# Mutating a nanobody against a Panacea domain protein

The starting design is a nanobody (VHH) modelled against a largely helical surface of its target, an antitoxin SocA-like Panacea domain-containing protein.

Target sequence: MQLSFSHKKATQALNFFARAAGGKINKMKALKLIYFADRYHLRSYGRPITNDTYFAMKFGPVASQCLNLLNENEDYTAPEENKYRQAFLERENNEHYASKAAVNETVLSQTDLESLNYAWENYKDKDQFELAEETHRFPEWQQHKAALDSELATRRFMSYLDFLENPEQGVEKLPLLTEEIKEDLAEELHSLQAVESIWS

Starting nanobody: DVQLQESGGGLVQAGGSLRLSCAASGSIDFFAVLGWWRQAPGKEREFVARILRLRLTKLADSVKGRFTISIDSAENTLALQMNRLKPEDTAVYYCFAFRGREYWGQGTQVTVSS

Co-folded model of the target and the binder:
């Protein structure tokens, strides 16, 4: 399932976390926080925030287009995306980035902000490696563990539909989804994909 | 936290109509799923209708063609228009909302006399 990436929402979500962390933040930690926020918004509201493409990797789910923005690699980002990103974010080194401006909250919906706050408040005290271990407990990553461990692949595509699966009790800080709610949210995701196809 | 309050229930003759409303304490546009369930005496609560944020609707087979679910964002309400009511529609009707967790109203009695 593919949705149209929102580089403005992605940039402001990354900016939100850098500012919450005091002005700069580790890139890997921020990418896990993006994953937790996208997962929250999807399971609560039936859509992700950034519409990023996720891959399961050794250290957990990766929002690949957010990573490309943070790495400032012109081969993987459009000029308009880079122009927007550079007004708000600055690469510090291979492991950190910093905020250059206040979050433009007009880009983010009220529920987007709620989800970013959820991710920060529940995960802010863990480092990037502890967060990666947390993500390993989620079924959308676990289904790829064997392929990653055997080194048959370095990354595996993750579907947003798989984010709706319930982990074991005690793993998820959100309530588990009933099958009926899961089916309803999946129907909304499919409708979003159909709309994106018509207008792309 | 979220409060749901139904209104519009009552007694009606078979073939008649009623319109149920559900007011929410928060913005109704923020719920991923909004719906109506009902429970007749001695029966399990059963699905009636739901509407998604993108306005996709689903109705139980027993009410298709007779019931319509809608959202009024200006009034911040969920509605169920019930037409051509039958005695078997007699139940307590519950407003349902989902926003990360499930929320339920207190219910409103609908009684359809023959």

All structures and binding effects here are computed, and would need confirming by experiment. Numbering is sequential along each chain rather than by an antibody scheme, and residues are the nanobody's unless marked as the target's.

CDR2 faces an acidic helix. R50 forms salt bridges with target D184 and E187, R53 forms one with target E188, and L52, L54 and L56 lie along the same helix. In CDR3, F98 rests against target S44, L177 and I181, while R99 joins CDR1's A32 at target Y45. V33 meets target D184, and framework W37 meets target E180.

## 1. L52K

What does L52K do in CDR2?

Result: Computed binding goes down sharply. L52 lies against target D184, E187 and E188, and with lysine the nanobody has no reliable pose. Despite the acidic surroundings, leucine's fit seems to matter more than added positive charge.

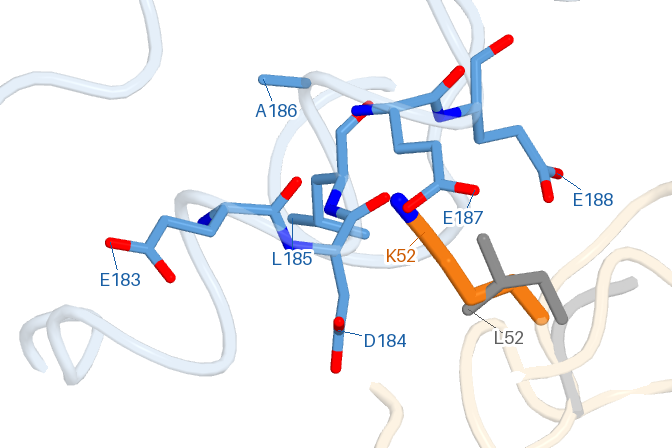
L52K overlaid on the earlier pose near target D184, E187 and E188, with the old side chain gray, the new one orange and target residues blue. Throughout, dashed lines are the polar contacts of just the one model drawn; the text follows the consensus of the predictions, so the two can differ.

## 2. L56H and G100E

How does L56H in CDR2 fare with G100E in CDR3?

Result: The candidate badly underperforms in silico. L56 rests on target E187 and G100 grazes target S44 and P175, but the mutant cannot be placed confidently. This pair alone cannot show which mutation is responsible.

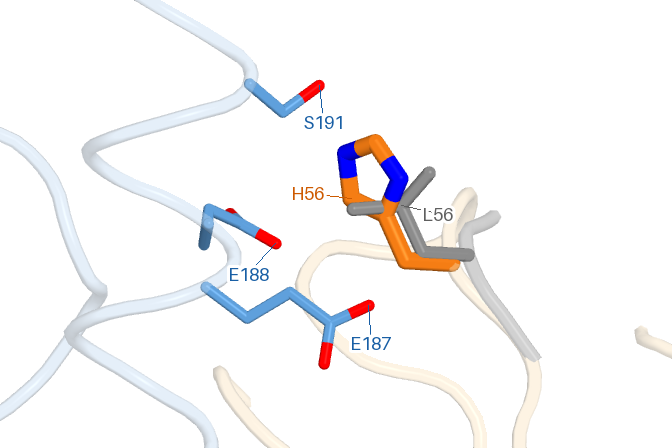
L56H overlaid on the earlier pose, with target E187, E188 and S191.

## 3. G100R

What happens with G100R alone?

Result: Computed binding goes down. Arginine lies against target Y40 and S44, where glycine makes little contact. The added contact does not explain the loss, though the loop may prefer a small residue.

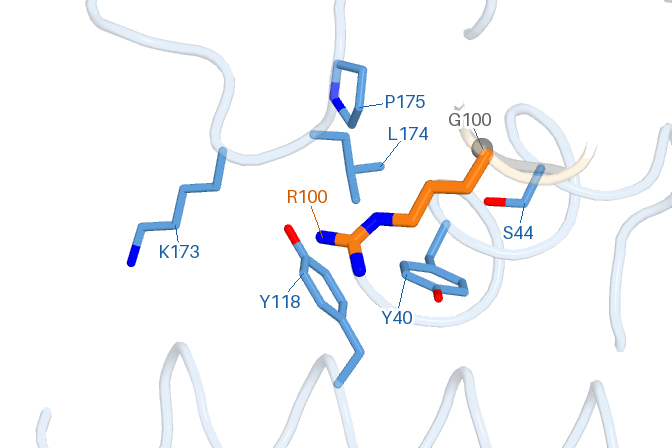
G100R beside target Y40, S44 and P175.

## 4. R53Q and L56N

How do R53Q and L56N affect CDR2?

Result: Together they underperform in silico. Q53 hydrogen-bonds to target R47, replacing a like-charge pairing, but gives up the salt bridge to target E188. N56 only brushes the helix, and L54 loses its hold on target E188 and L192. These losses may outweigh new CDR3 contacts with target T178 and L185.

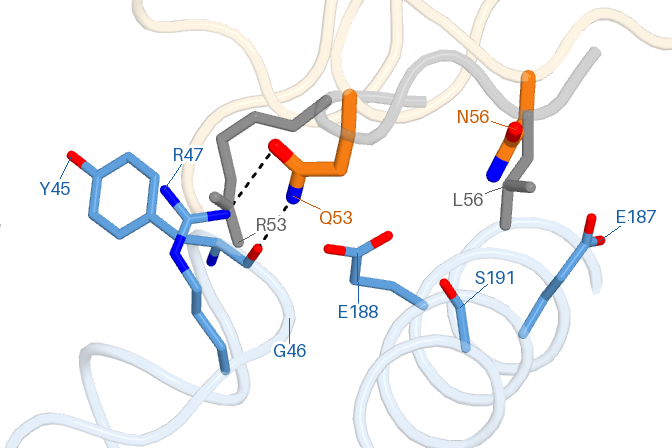
R53Q and L56N with target Y45, R47, E187 and E188.

## 5. L52I

What follows from L52I, a swap between isomers?

Result: Computed binding falls steeply. Isoleucine keeps contact with target D184 but not target E187 or E188. R50's salt bridge shifts from target E187 to target E180, and R53 and L54 lose their backbone hydrogen bonds to target E188. Branching nearer the backbone probably disturbs how the loop sits.

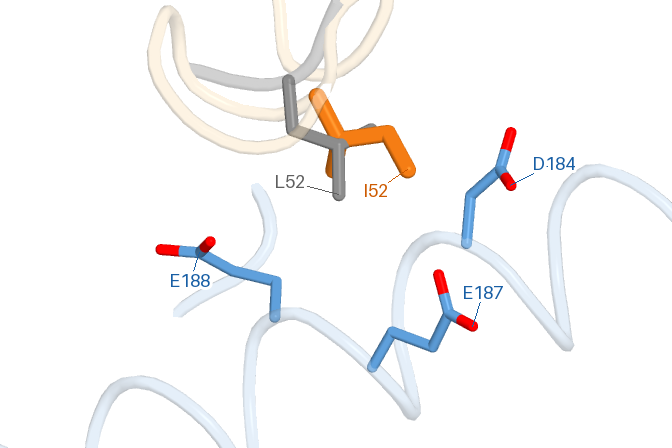
L52I with target D184, E187 and E188.

## 6. R50M

What does R50M do in CDR2?

Result: It underperforms in silico by a wide margin. Neutral methionine cannot replace the salt bridges to target D184 and E187, and no dependable pose emerges. That charge pairing likely anchors the loop.

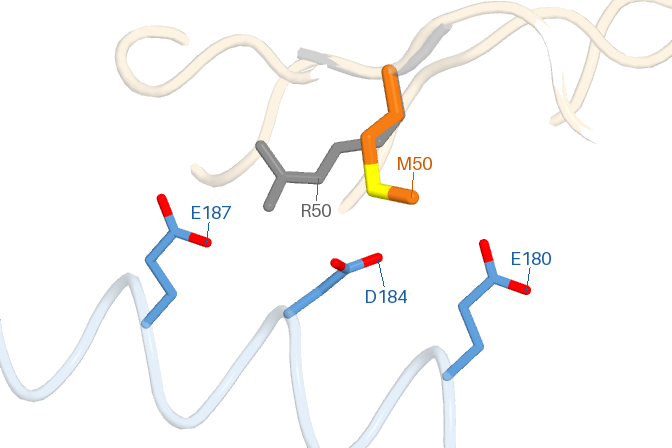
R50M overlaid on the earlier pose, with target E180, D184 and E187.

## 7. L56H and G100A

What if L56H is paired with G100A?

Result: Computed binding is about level, and the starting design stays. H56 hydrogen-bonds to target S191 and A100 makes only light contact, while R53 loses its bonds to target Y45 and E188. Candidate 2 differs only at position 100, which implicates its glutamate.

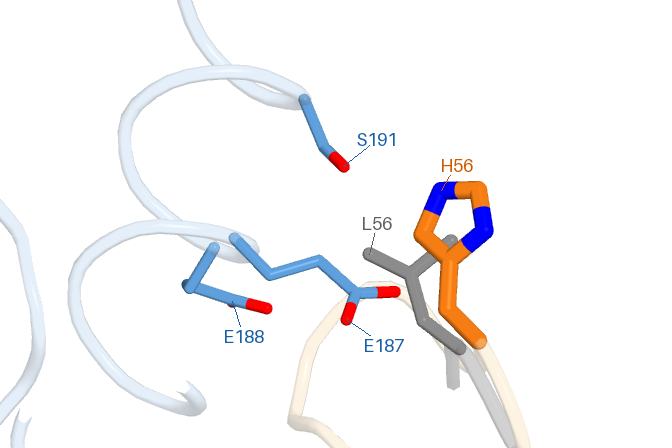
L56H with target E187, E188 and S191.

## 8. F30L and F98G

How does F30L in CDR1 combine with F98G in CDR3?

Result: Computed binding drops heavily, with no trustworthy pose. F30 only skims target Y45, whereas F98 covers target S44, L177 and I181. Losing the F98 ring is the likelier cause, although the mutations are not separated here.

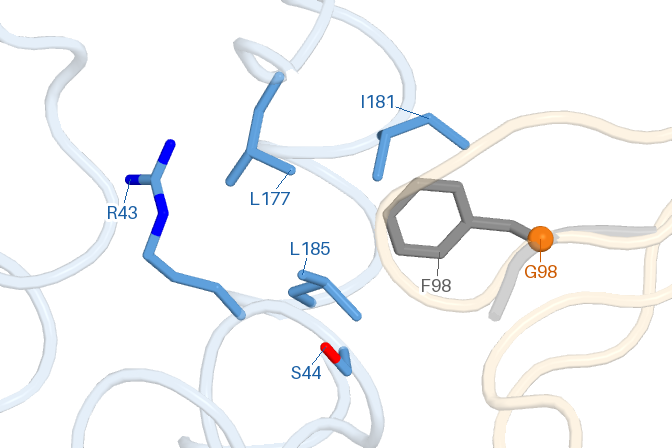
F98G overlaid on the earlier pose, with target S44, L177 and I181.

## 9. L56N and E102Q

What comes of L56N together with E102Q in CDR3?

Result: The pair outperforms the start in silico and becomes the best design so far. Position 56 trades packing against target E187 for a hydrogen bond to target S191, which L54 now also touches, although R53 loses its bonds to target E188. Q102, like the glutamate, only grazes target T178 and I181. Either the new hydrogen bond or the removed negative charge could contribute.

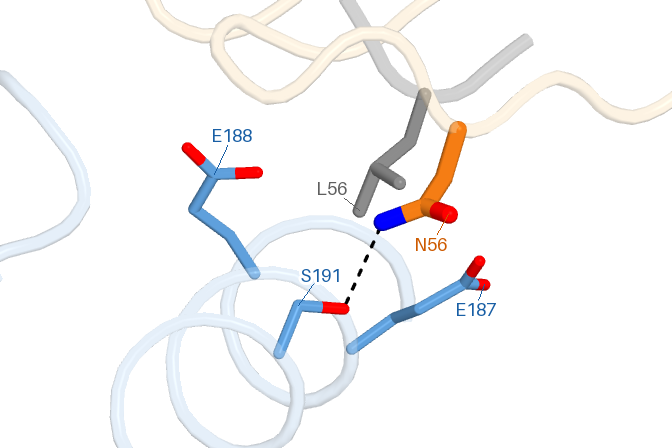
L56N with target E187, E188 and S191.

## 10. F30L

What does F30L do by itself?

Result: Computed binding goes up, and the mutation is kept. Leucine remains at the fringe near target Y45 and Q110, adding a faint touch on target T111, which hardly explains the gain. The outcome points further toward F98G as the problem in candidate 8.

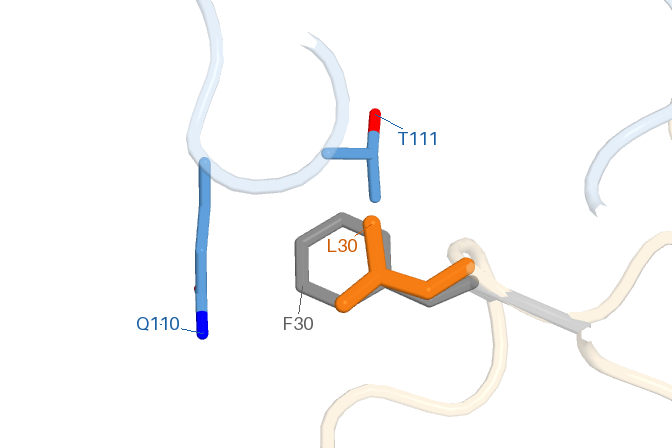
F30L near target Q110 and T111.

## 11. R50I and F98D

How does the design respond to R50I with F98D?

Result: It underperforms severely in silico and cannot be placed reliably. Isoleucine cannot form salt bridges with target D184 and E187, and aspartate would bring charge to the hydrophobic patch of target L177, I181 and L185. Either could account for the loss.

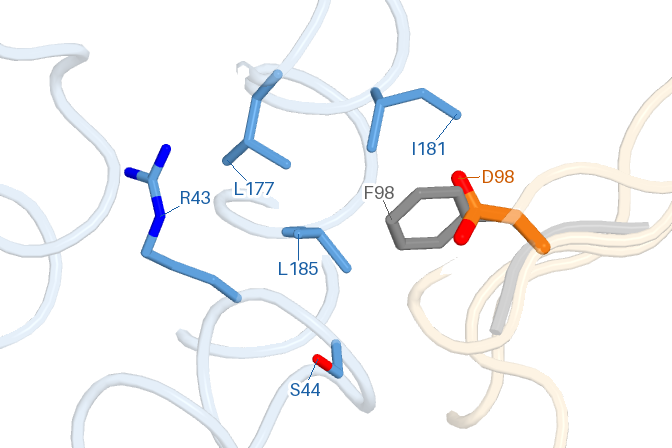
F98D overlaid on the earlier pose, with target L177, I181 and L185.

## 12. R53D and G100I

What is the effect of R53D plus G100I?

Result: Computed binding goes far down, leaving the pose uncertain. In the best design so far, R53 sits near the like-charged target R47, and G100 shares a backbone hydrogen bond with target S44. Aspartate might be repelled by target E188, or isoleucine might crowd that backbone contact.

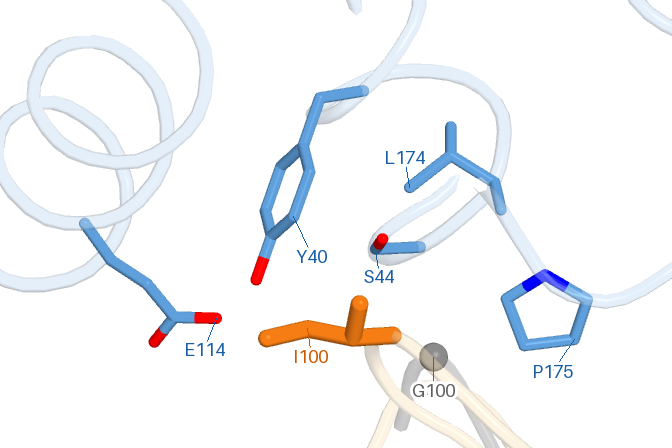
G100I with target Y40, S44 and P175.

## 13. L54N

How does L54N fare in CDR2?

Result: It underperforms in silico. Asparagine keeps the backbone bond to target E188 and adds hydrogen bonds to target E188 and S191. However, it loses leucine's packing against target L192, and N56 loses its bond to target S191. Hydrophobic contact appears to be worth more here.

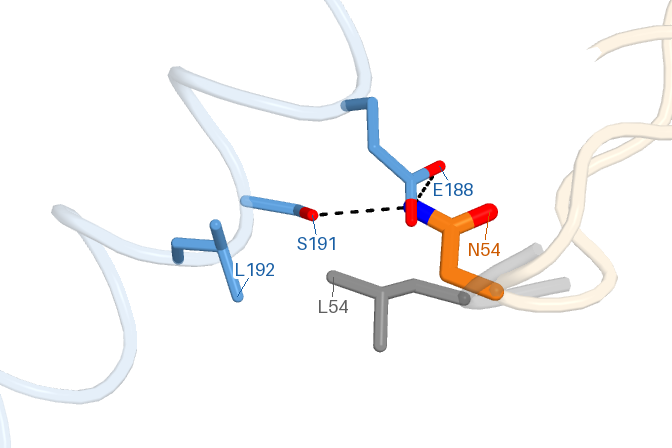
L54N with target E188, S191 and L192.

## 14. N56S and Q102E

What happens with N56S and the reversal Q102E?

Result: Computed binding holds roughly steady, and neither mutation is kept. S56 hydrogen-bonds to target E187 in place of target S191, while position 102 stays peripheral. Position 56 seems to accept different small polar residues.

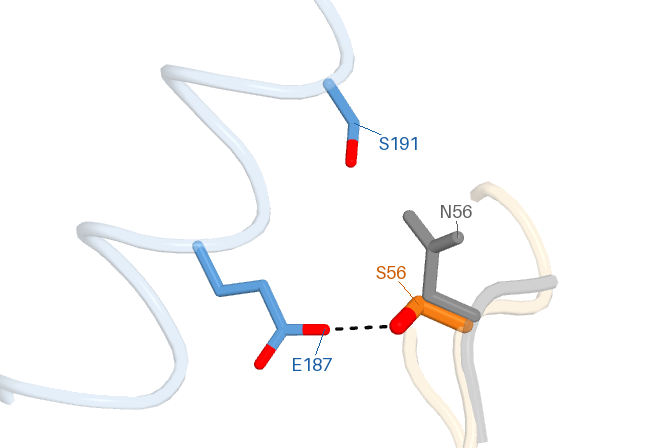
N56S with target E187 and S191.

## 15. L52K and L54F

What do L52K and L54F do together?

Result: The candidate greatly underperforms in silico. Both leucines normally lie along the target helix around its E188, and their replacement leaves no credible pose. L52K is already damaging alone, so the effect of L54F remains unknown.

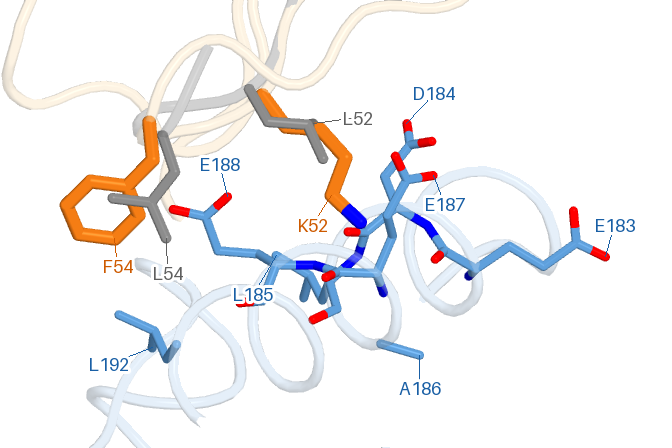
L52K and L54F overlaid on the earlier pose, with target D184, E187, E188 and L192.

## 16. R53Y

What does R53Y do alone?

Result: Computed binding plunges, and the pose is unresolved. R53's position beside the positive target R47 does not explain this. Arginine may be useful for its flexibility or its broader attraction to the acidic helix.

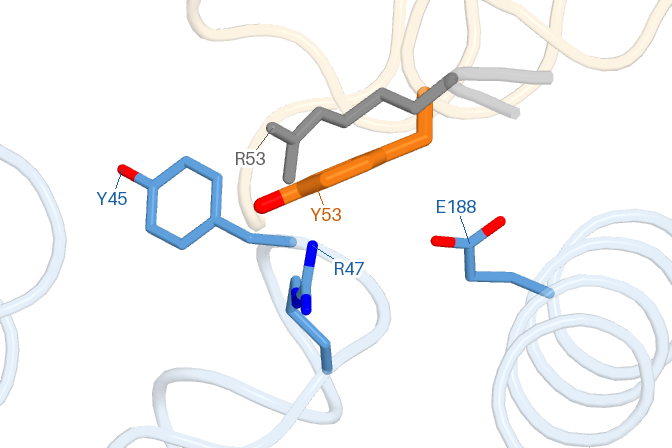
R53Y with target Y45, R47 and E188.

## 17. V33I and F98Y

How does V33I in CDR1 work with F98Y in CDR3?

Result: Computed binding goes up, and both mutations are carried forward. I33 keeps contact with target D184 and also reaches target I181, as does Q102. Y98 loses target L177 but stays against target S44, I181 and L185, adding a hydrogen bond to the backbone of target R43. Both modest enlargements plausibly improve the fit, though neither is tested alone.

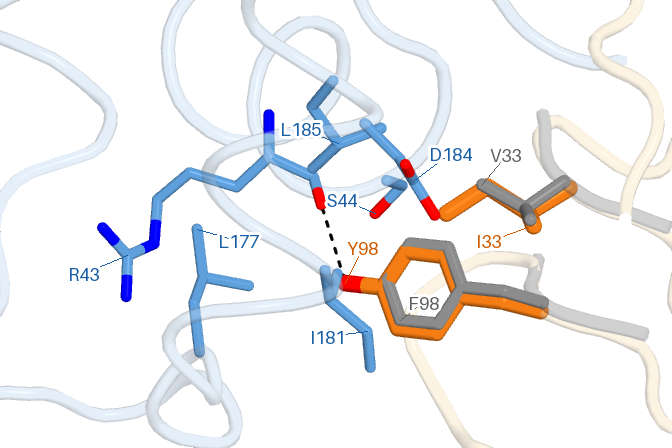
F98Y and V33I with target R43, S44, I181, D184 and L185.

## 18. I28L and R55G

What about I28L in CDR1 with R55G in CDR2?

Result: The candidate performs about the same in silico and is not adopted. Neither position touches the target consistently, before or after, which fits the lack of change.

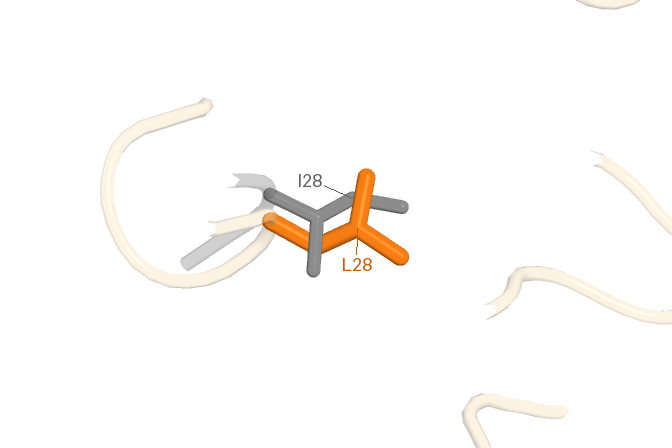
I28L, with no target residue near enough to draw.

## Which design comes out best?

Candidate 17, carrying F30L, V33I, L56N, F98Y and E102Q, far outperforms the start in silico and has a confidently predicted interface.

Final nanobody: DVQLQESGGGLVQAGGSLRLSCAASGSIDLFAILGWWRQAPGKEREFVARILRLRNTKLADSVKGRFTISIDSAENTLALQMNRLKPEDTAVYYCFAYRGRQYWGQGTQVTVSS

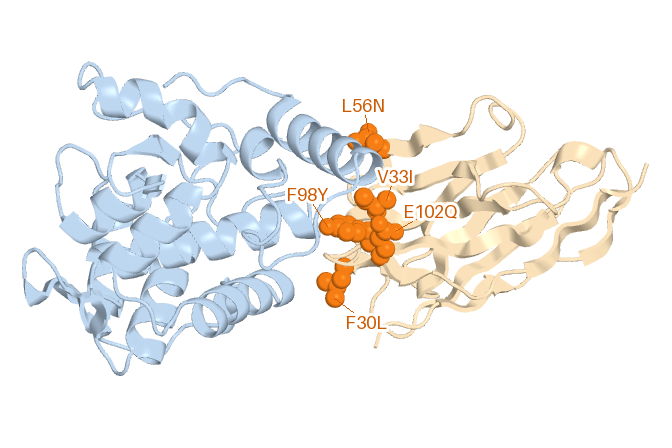
The final complex, with the target pale blue, the nanobody pale orange and the mutated side chains as orange spheres.

## What does this target want from a binder?

Along the acidic helix, the predictions favor arginine at 50 for salt bridges to target D184 and E187, with leucines at 52 and 54 for packing. They also favor keeping R53, and they accommodate a small hydrogen-bonding residue at 56.

Around target I181 and L185, they favor an aromatic ring at 98, best as tyrosine paired with I33. Position 100 does best small, and leucine is preferred to phenylalanine at 30. A32, W37 and R99, which ends in a salt bridge with target E114, also support the modelled interface but are never varied.

The predictions argue against lysine or isoleucine at 52, asparagine at 54, tyrosine at 53, a neutral residue at 50, bulk at 100 and, probably, losing the ring at 98. Extra hydrogen bonds or complementary charges do not guarantee better computed binding when they displace good packing.